# Fitting a nanobody to a DUF982 protein from Shinella

The chemical problem on this DUF982 domain-containing protein from Shinella is how to cover a greasy helical patch with a polar border. Methionine, leucine and alanine side chains offer hydrophobic contact, but glutamates sit close by, and burying a carboxylate without a partner is costly. The binder is a 122-residue nanobody (VHH). All structures and binding outcomes here are computed, and none has been checked by experiment.

Target sequence: MPTTHWNRKLGILLPGALRPRFIEDIGNAMYVLAELWPVTYGKAYQRALAFCARALEGRGSAVRARLAFIAAAREARVQIVS

Starting nanobody: QVQLQESGGGLVQAGGSLRLSCAAAGRTDSIYIMGWFRQAPGKEREFVGTMAWSGDGTYYADSVKGRFIISRDNAKNTVYLQMNSLKPEDTAVYYCAAFVLDEERGRFALYWGQGTQVTVSS

Backbone model:
Amino acid sequence: MPTTHWNRKLGILLPGALRPRFIEDIGNAMYVLAELWPVTYGKAYQRALAFCARALEGRGSAVRARLAFIAAAREARVQIVS
Amino acid sequence: QVQLQESGGGLVQAGGSLRLSCAAAGRTDSIYIMGWFRQAPGKEREFVGTMAWSGDGTYYADSVKGRFIISRDNAKNTVYLQMNSLKPEDTAVYYCAAFVLDEERGRFALYWGQGTQVTVSS
Repeated sequence: MPTTHWNRKLGILLPGALRPRFIEDIGNAMYVLAELWPVTYGKAYQRALAFCARALEGRGSAVRARLAFIAAAREARVQIVS
Repeated sequence: QVQLQESGGGLVQAGGSLRLSCAAAGRTDSIYIMGWFRQAPGKEREFVGTMAWSGDGTYYADSVKGRFIISRDNAKNTVYLQMNSLKPEDTAVYYCAAFVLDEERGRFALYWGQGTQVTVSS
């Protein structure tokens, strides 16, 4: 059964942020990608949006969405501080 | 291209209920997912729940699961957030959001309403 929650929260440090933001669900991940991300392009970025959207539709995997989000962070050089 | 307007906020006692509405206008056929977020003073905006625009799929943050229900009026471009068993911790400005698929650019855009205040007193 698909879920939208991650077992462990994921910390990221967005450019210019003083403190890490911690993400534990796909709704917040999608918000971060859509509104706070440093770029609006990239193969990993678009895959992360797609996997998050599918998970929110009930047609995806929270695990795959998390992995895609991590790949997008590496692509955009957004630091992961888990 | 999408305009959202929330309504229904107000003051309510702990244990009470309140229903928020979000009316969507404009290019509403491009909406992929409708969502509710909230922001308490001094805190980051947080996810509350989402509803798929073309189906019945709903998802909720753990903090509201079992207490909040998202629904949609099929005859209107309106999404509701029914908030039951309200707690002082639910006090926040509630925002409606539309995740719109921009097929030309292959990406999502996020549109927000103006927000509506919900205050839960003990």

Numbering runs sequentially along each chain, not by an antibody scheme. Residues belong to the nanobody unless marked as the target's. Each variant is built on, and compared with, the running best, which is initially the starting design.

## CDR3 and CDR1 along the helices

The first variant combines Arg107→Tyr, Phe108→Gln and Leu110→Gln in CDR3, and predicted affinity decreases sharply. Originally, Arg107 hydrogen-bonds to the target's Thr40, Phe108 covers its Met30, Leu49 and Ala53, and Leu110 lies against its Ala34 and Glu35. The variant cannot be placed reliably, so its contacts are unknown. Swapping two hydrophobic side chains for amides plausibly hurts, though no mutation is isolated.

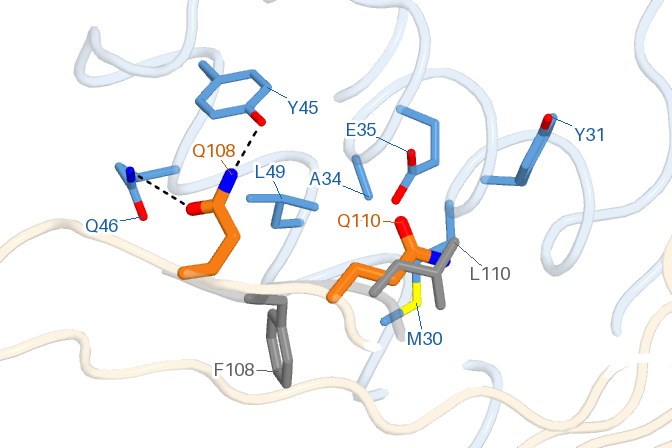
Phe108→Gln and Leu110→Gln near the target's Met30, Tyr31, Ala34 and Leu49, with old side chains gray, new ones orange and target residues blue. Only one of the repeated predictions is pictured each time, with dashes for its possible hydrogen bonds; a bond that most other predictions lack is treated as absent in the text.

With Tyr32→Leu, Thr50→Lys and Arg107→Ser, the nanobody is a far poorer predicted binder. Tyr32 in CDR1 had touched the target's Ala53 and hydrogen-bonded to its Glu57, while Thr50 in CDR2 only grazed its Leu56. No dependable binding mode emerges. A lysine charge beside that leucine is one suspect, but three simultaneous mutations leave the cause open.

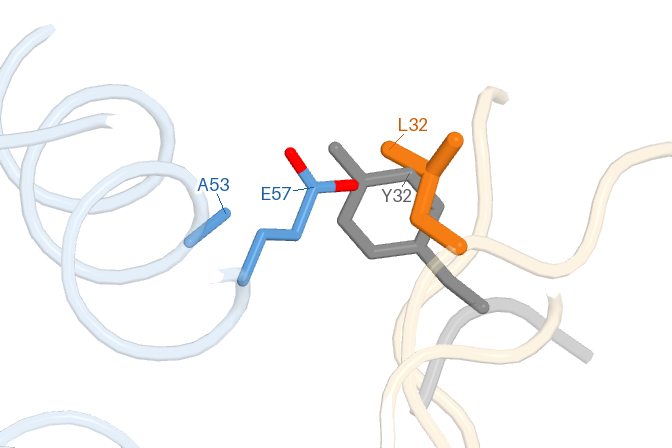
Tyr32→Leu beside the target's Ala53 and Glu57.

Phe108→Tyr alone leaves predicted affinity about level. The ring still covers the target's Met30, Leu49 and Ala53 and adds its Ala50. Phe99 gains contact with the target's Leu56, while Arg107 loses a hydrogen bond to its Thr40. The patch appears to tolerate a hydroxyl without rewarding it, and the mutation is not kept.

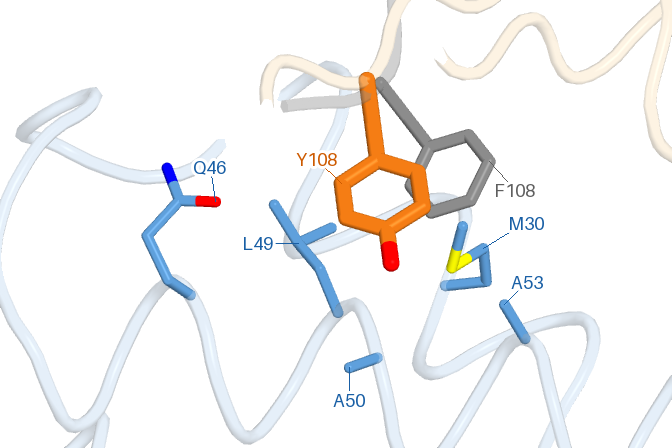
Phe108→Tyr with the target's Met30, Leu49, Ala50 and Ala53.

Met34→Ile in CDR1 performs much like the running best in silico. Neither side chain makes lasting contact with the target. Framework Phe47 newly reaches the target's Leu56, without evident benefit, and the starting design stays.

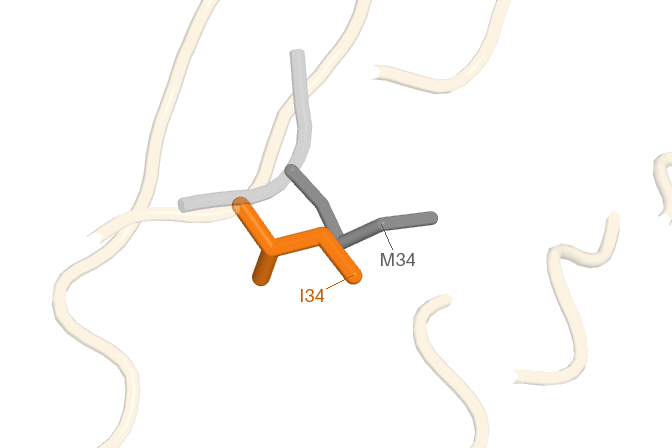
Met34→Ile, with no target residue close enough to be drawn.

Ile33→Thr, Gly106→Asp and Phe108→Leu together underperform in silico. Ile33 had rested against the target's Ala53 and Leu56, and Gly106 had brushed its Gln46. The new arrangement is too uncertain to read. Reduced hydrophobic coverage at 33 and 108 is a reasonable guess, but the added charge could also matter.

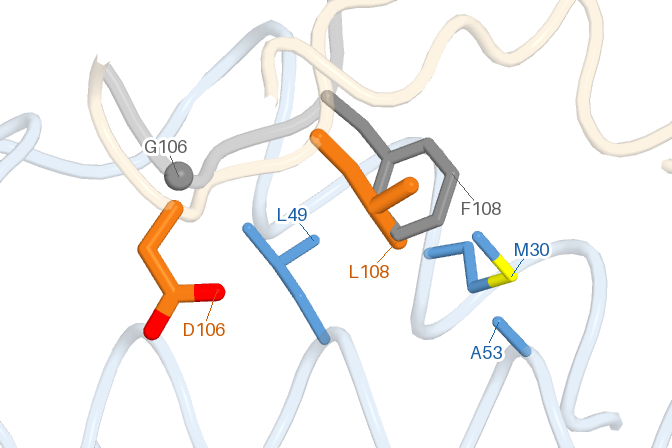
Phe108→Leu and Gly106→Asp, shown with the target's Met30, Leu49 and Ala53.

For Phe108→Trp, predicted affinity is essentially unchanged. Tryptophan keeps the target's Leu49 and Ala53, trades its Met30 for Ala50, and forms a backbone-mediated hydrogen bond with its Gln46. Arg107 again loses a bond to the target's Thr40. The larger ring seems to shift coverage more than improve it, and is not adopted.

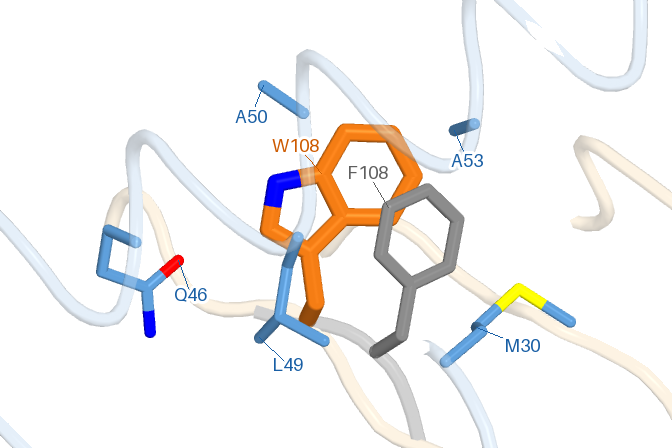
Phe108→Trp among the target's Met30, Gln46, Leu49, Ala50 and Ala53.

Arg107→His gives an equally good predicted binder. The shorter histidine gives up the hydrogen bonds to the target's Thr40 and leans on its Gln46 instead. Those bonds therefore look dispensable, perhaps because water can satisfy the same groups. Arginine stays in the running best.

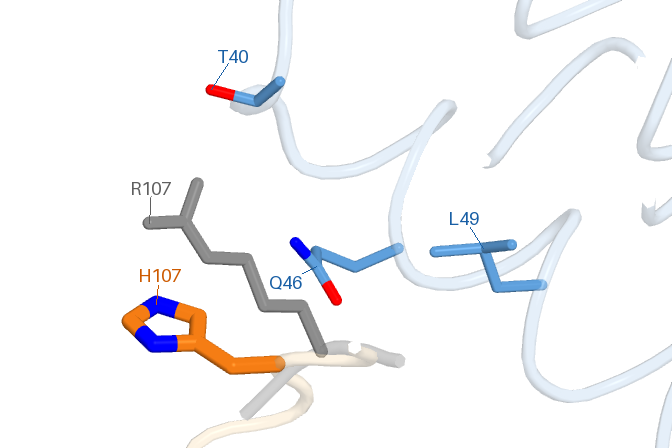
Arg107→His near the target's Thr40, Gln46 and Leu49.

Tyr32→Leu, now by itself, makes little difference in silico and is not kept. Leucine loses the target's Ala53 and the hydrogen bond to its Glu57, which it merely skims. Ile33 picks up contact with that glutamate, and Arg107 drops a bond to the target's Thr40. This mutation alone evidently does not explain the earlier drop alongside Lys50 and Ser107.

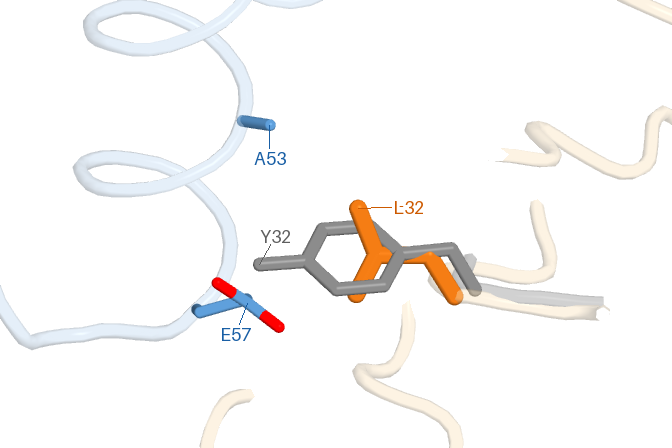
Tyr32→Leu with the target's Ala53 and Glu57.

Predicted affinity decreases with Thr50→Phe, Phe108→Met and Leu110→Tyr. The variant has no trustworthy placement, so contacts cannot explain the result. Larger rings near the target's Leu56 and Ala34 might crowd the interface, or flexible methionine might cover its Met30, Leu49 and Ala53 less well than phenylalanine.

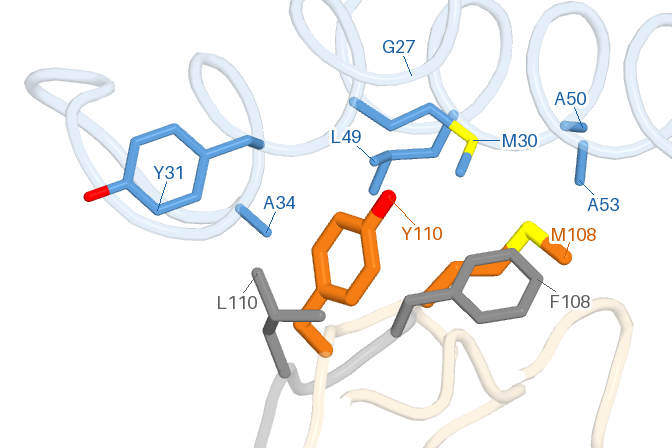
Leu110→Tyr and Phe108→Met near the target's Met30, Tyr31, Ala34 and Leu49.

## CDR2 and its neighbouring loops

The variant carrying Tyr32→Asn, Gly57→Tyr and Phe108→Tyr outperforms the starting design by a wide margin in silico. Gly57 had no persistent contact, whereas Tyr57 spreads over the target's Leu56, Glu57 and Gly58, just where a helix ends. Tyr108 keeps the phenylalanine's contacts, and Asn32 only brushes the target's Glu57, which Ile33 now touches. Hydrogen bonds from Tyr59 to the target's Gly58 backbone and from Arg107 to its Thr40 are lost.

A flat ring suits the exposed backbone around a glycine, and Tyr108 alone was neutral, so Tyr57 is the likeliest contributor, although it is never tested separately. All three mutations enter the running best.

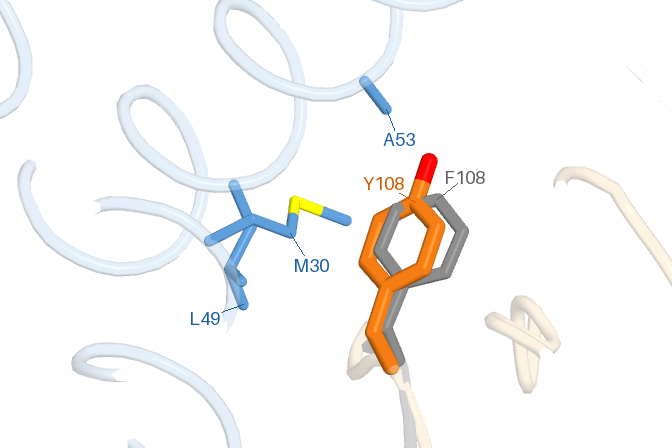
Phe108→Tyr against the target's Met30, Leu49 and Ala53.

Adding Ala52→Ser, Gly55→Ser and Gly106→Arg makes a better predicted binder. Ser52 keeps alanine's contact with the target's Glu57, and Ser55 hydrogen-bonds to that residue's backbone, where glycine offered nothing. Arg106 turns a glancing contact with the target's Gln46 into a firm one, and Arg107 settles against its Thr40. These polar side chains plausibly suit the polar border. The credit cannot be divided, and all three carry forward.

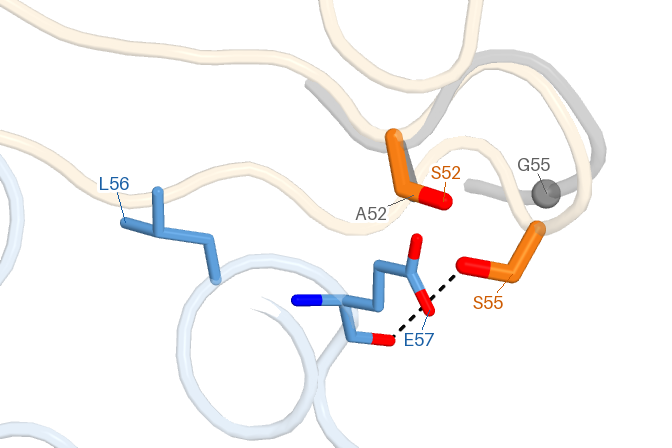
Ala52→Ser and Gly55→Ser beside the target's Leu56 and Glu57.

Met34→Ile is tried on this new background, and predicted affinity increases. Neither residue holds a contact with the target, so the contacts do not explain the gain. A branched side chain might steady CDR1 from within, but any such benefit must depend on context, since the same mutation was neutral earlier. Ile34 joins the running best.

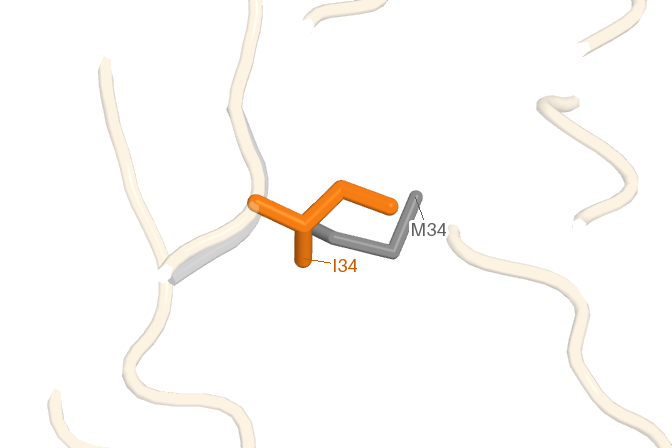
Met34→Ile, with no target residue near enough to appear.

## The central patch and the helix end

Phe99→Ala, Arg107→His and Tyr108→Val together roughly match the running best in silico. Ala99 loses phenylalanine's contacts with the target's Met30 and Ala34, and His107 only skims its Thr40, Gln46 and Leu49. Val108 keeps the target's Leu49 and gains its Ala34, but leaves its Met30 and Ala53.

Elsewhere in CDR3, Leu101 reaches the target's Ala53, while Arg105 touches its Ala50 and forms a salt bridge with its Glu57. This rearrangement may compensate for the two missing rings. None of the mutations is kept.

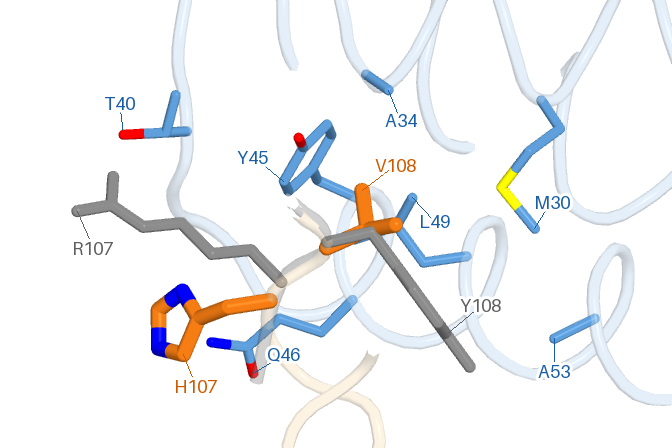
Tyr108→Val and Arg107→His with the target's Met30, Ala34, Thr40, Leu49 and Ala53.

Asn32→Arg, Tyr57→Trp and Tyr59→Arg yield a much poorer predicted binder. Arg32 gains a salt bridge with the target's Glu57, but both Trp57 and Arg59 lose its Leu56, keeping their other contacts. Arg106 and Arg107 let go of the target's Gln46 and Thr40, while Tyr108, Leu110 and Trp112 each add a contact. Uncovering the leucine may cost more than the ion pair returns.

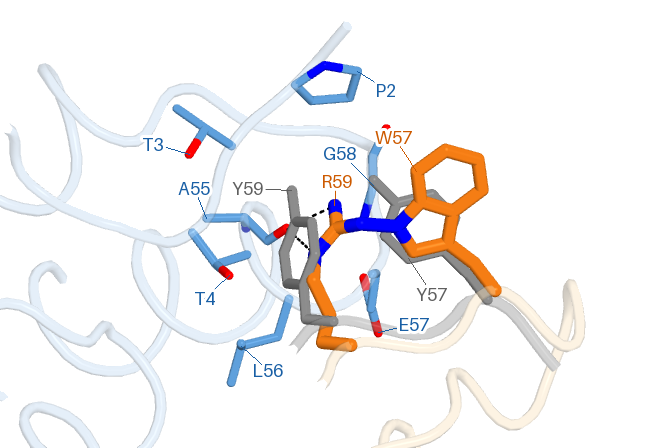
Tyr59→Arg and Tyr57→Trp near the target's Thr4, Leu56, Glu57 and Gly58.

With Ser52→Tyr, Arg107→Tyr and Tyr108→Val, predicted affinity decreases steeply. Tyr52 touches only the target's Glu57, as serine did. Tyr107 loses the hydrogen bond and just grazes the target's Thr40 and Tyr45, and Val108 no longer reaches its Ala53. Ile33 loses the target's Glu57, and Leu110 shifts from its Tyr31 to Ala34. Valine was tolerated in a variant where other residues filled in, so missing compensation or the new tyrosines' bulk could be responsible.

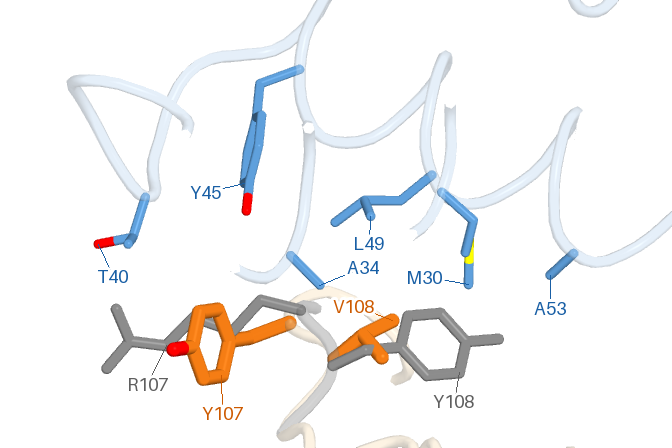
Tyr108→Val and Arg107→Tyr near the target's Met30, Thr40, Tyr45, Leu49 and Ala53.

## Around the target's Thr4, Leu56 and Glu35

The single mutation Tyr59→Asp underperforms heavily in silico. Tyrosine spanned the target's Thr4 and Leu56, whereas aspartate touches and hydrogen-bonds to the threonine but loses the leucine. One polar bond is apparently a poor exchange for a broad ring, particularly with a charge brought near hydrophobic surface.

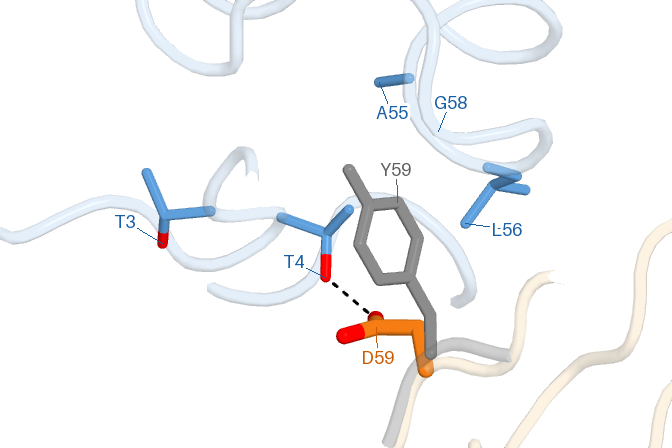
Tyr59→Asp with the target's Thr4, Leu56 and Gly58.

Ile33→Phe, Arg106→His and Leu110→Asp make the nanobody a far poorer predicted binder. Phe33 retains isoleucine's contacts and adds the target's Met30, and His106 still meets its Gln46. Asp110 loses the target's Tyr31 and puts a negative charge beside its Glu35, which Trp112 now also touches. Repulsion is the most obvious explanation, though crowding by Phe33 cannot be excluded.

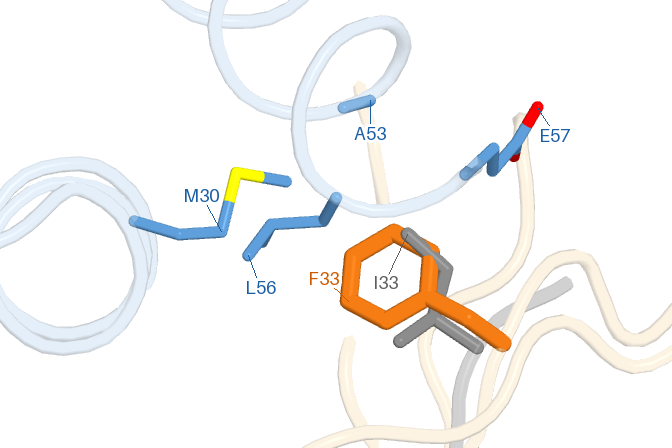
Ile33→Phe among the target's Met30, Ala53, Leu56 and Glu57.

Tyr59→Leu also changes just one residue, and predicted affinity decreases greatly. Leucine still touches the target's Thr4 and Leu56, and the only contact lost is the hydrogen bond from Arg107 to its Thr40, which looked dispensable before. The contacts thus explain little. Taken with the aspartate and arginine variants, the result suggests that tyrosine's shape and reach matter beyond hydrophobicity.

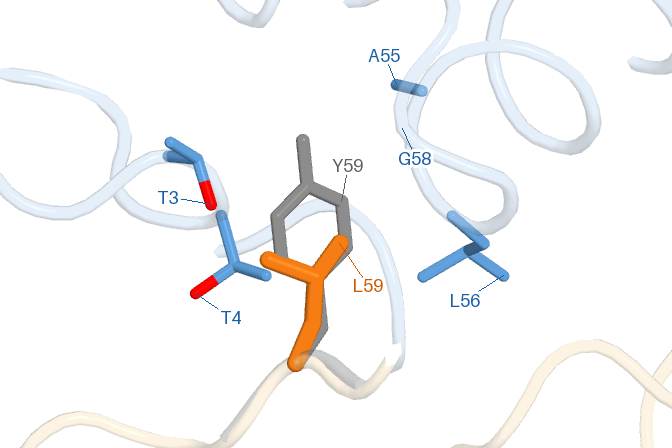
Tyr59→Leu with the target's Thr4, Leu56 and Gly58.

## The whole interface

The best design overall carries Tyr32→Asn, Met34→Ile, Ala52→Ser, Gly55→Ser, Gly57→Tyr, Gly106→Arg and Phe108→Tyr. It is a far better predicted binder than the start, with a confidently modelled interface.

Final nanobody: QVQLQESGGGLVQAGGSLRLSCAAAGRTDSINIIGWFRQAPGKEREFVGTMSWSSDYTYYADSVKGRFIISRDNAKNTVYLQMNSLKPEDTAVYYCAAFVLDEERRRYALYWGQGTQVTVSS

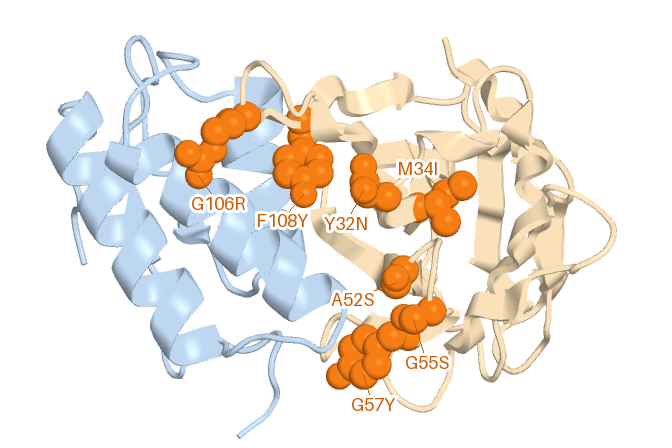
The final complex, with the target pale blue, the binder pale orange and side chains that differ from the start as orange spheres.

The predictions favor broad coverage of the target's Leu56, Glu57 and Gly58, using tyrosines at 57 and 59, hydrophobic Ile33 and small serines at 52 and 55. Tyr59 has the clearest support, since both single replacements are far poorer in silico. Over the target's Met30, Leu49 and Ala53, any of the three aromatics tried at 108 serves, while smaller residues seem to need help from the rest of CDR3. Arg106 suits the polar border, positions 32 and 107 allow some substitution, and Ile34 helps without touching the target.

The framework contributes too, although these positions are never varied. Phe37, Arg45 and Trp112 join Leu110 around the target's Tyr31, Phe47 covers its Asp25, Gly27 and Asn28, Glu44 pairs with its Arg21, and Asp62 hydrogen-bonds to its His5.

The predictions argue against removing the ring at 59, placing an acid at 110 beside the target's Glu35, or trading hydrophobic coverage for a lone hydrogen bond or salt bridge. They favor keeping position 110 nonpolar and the target's Leu56 well covered.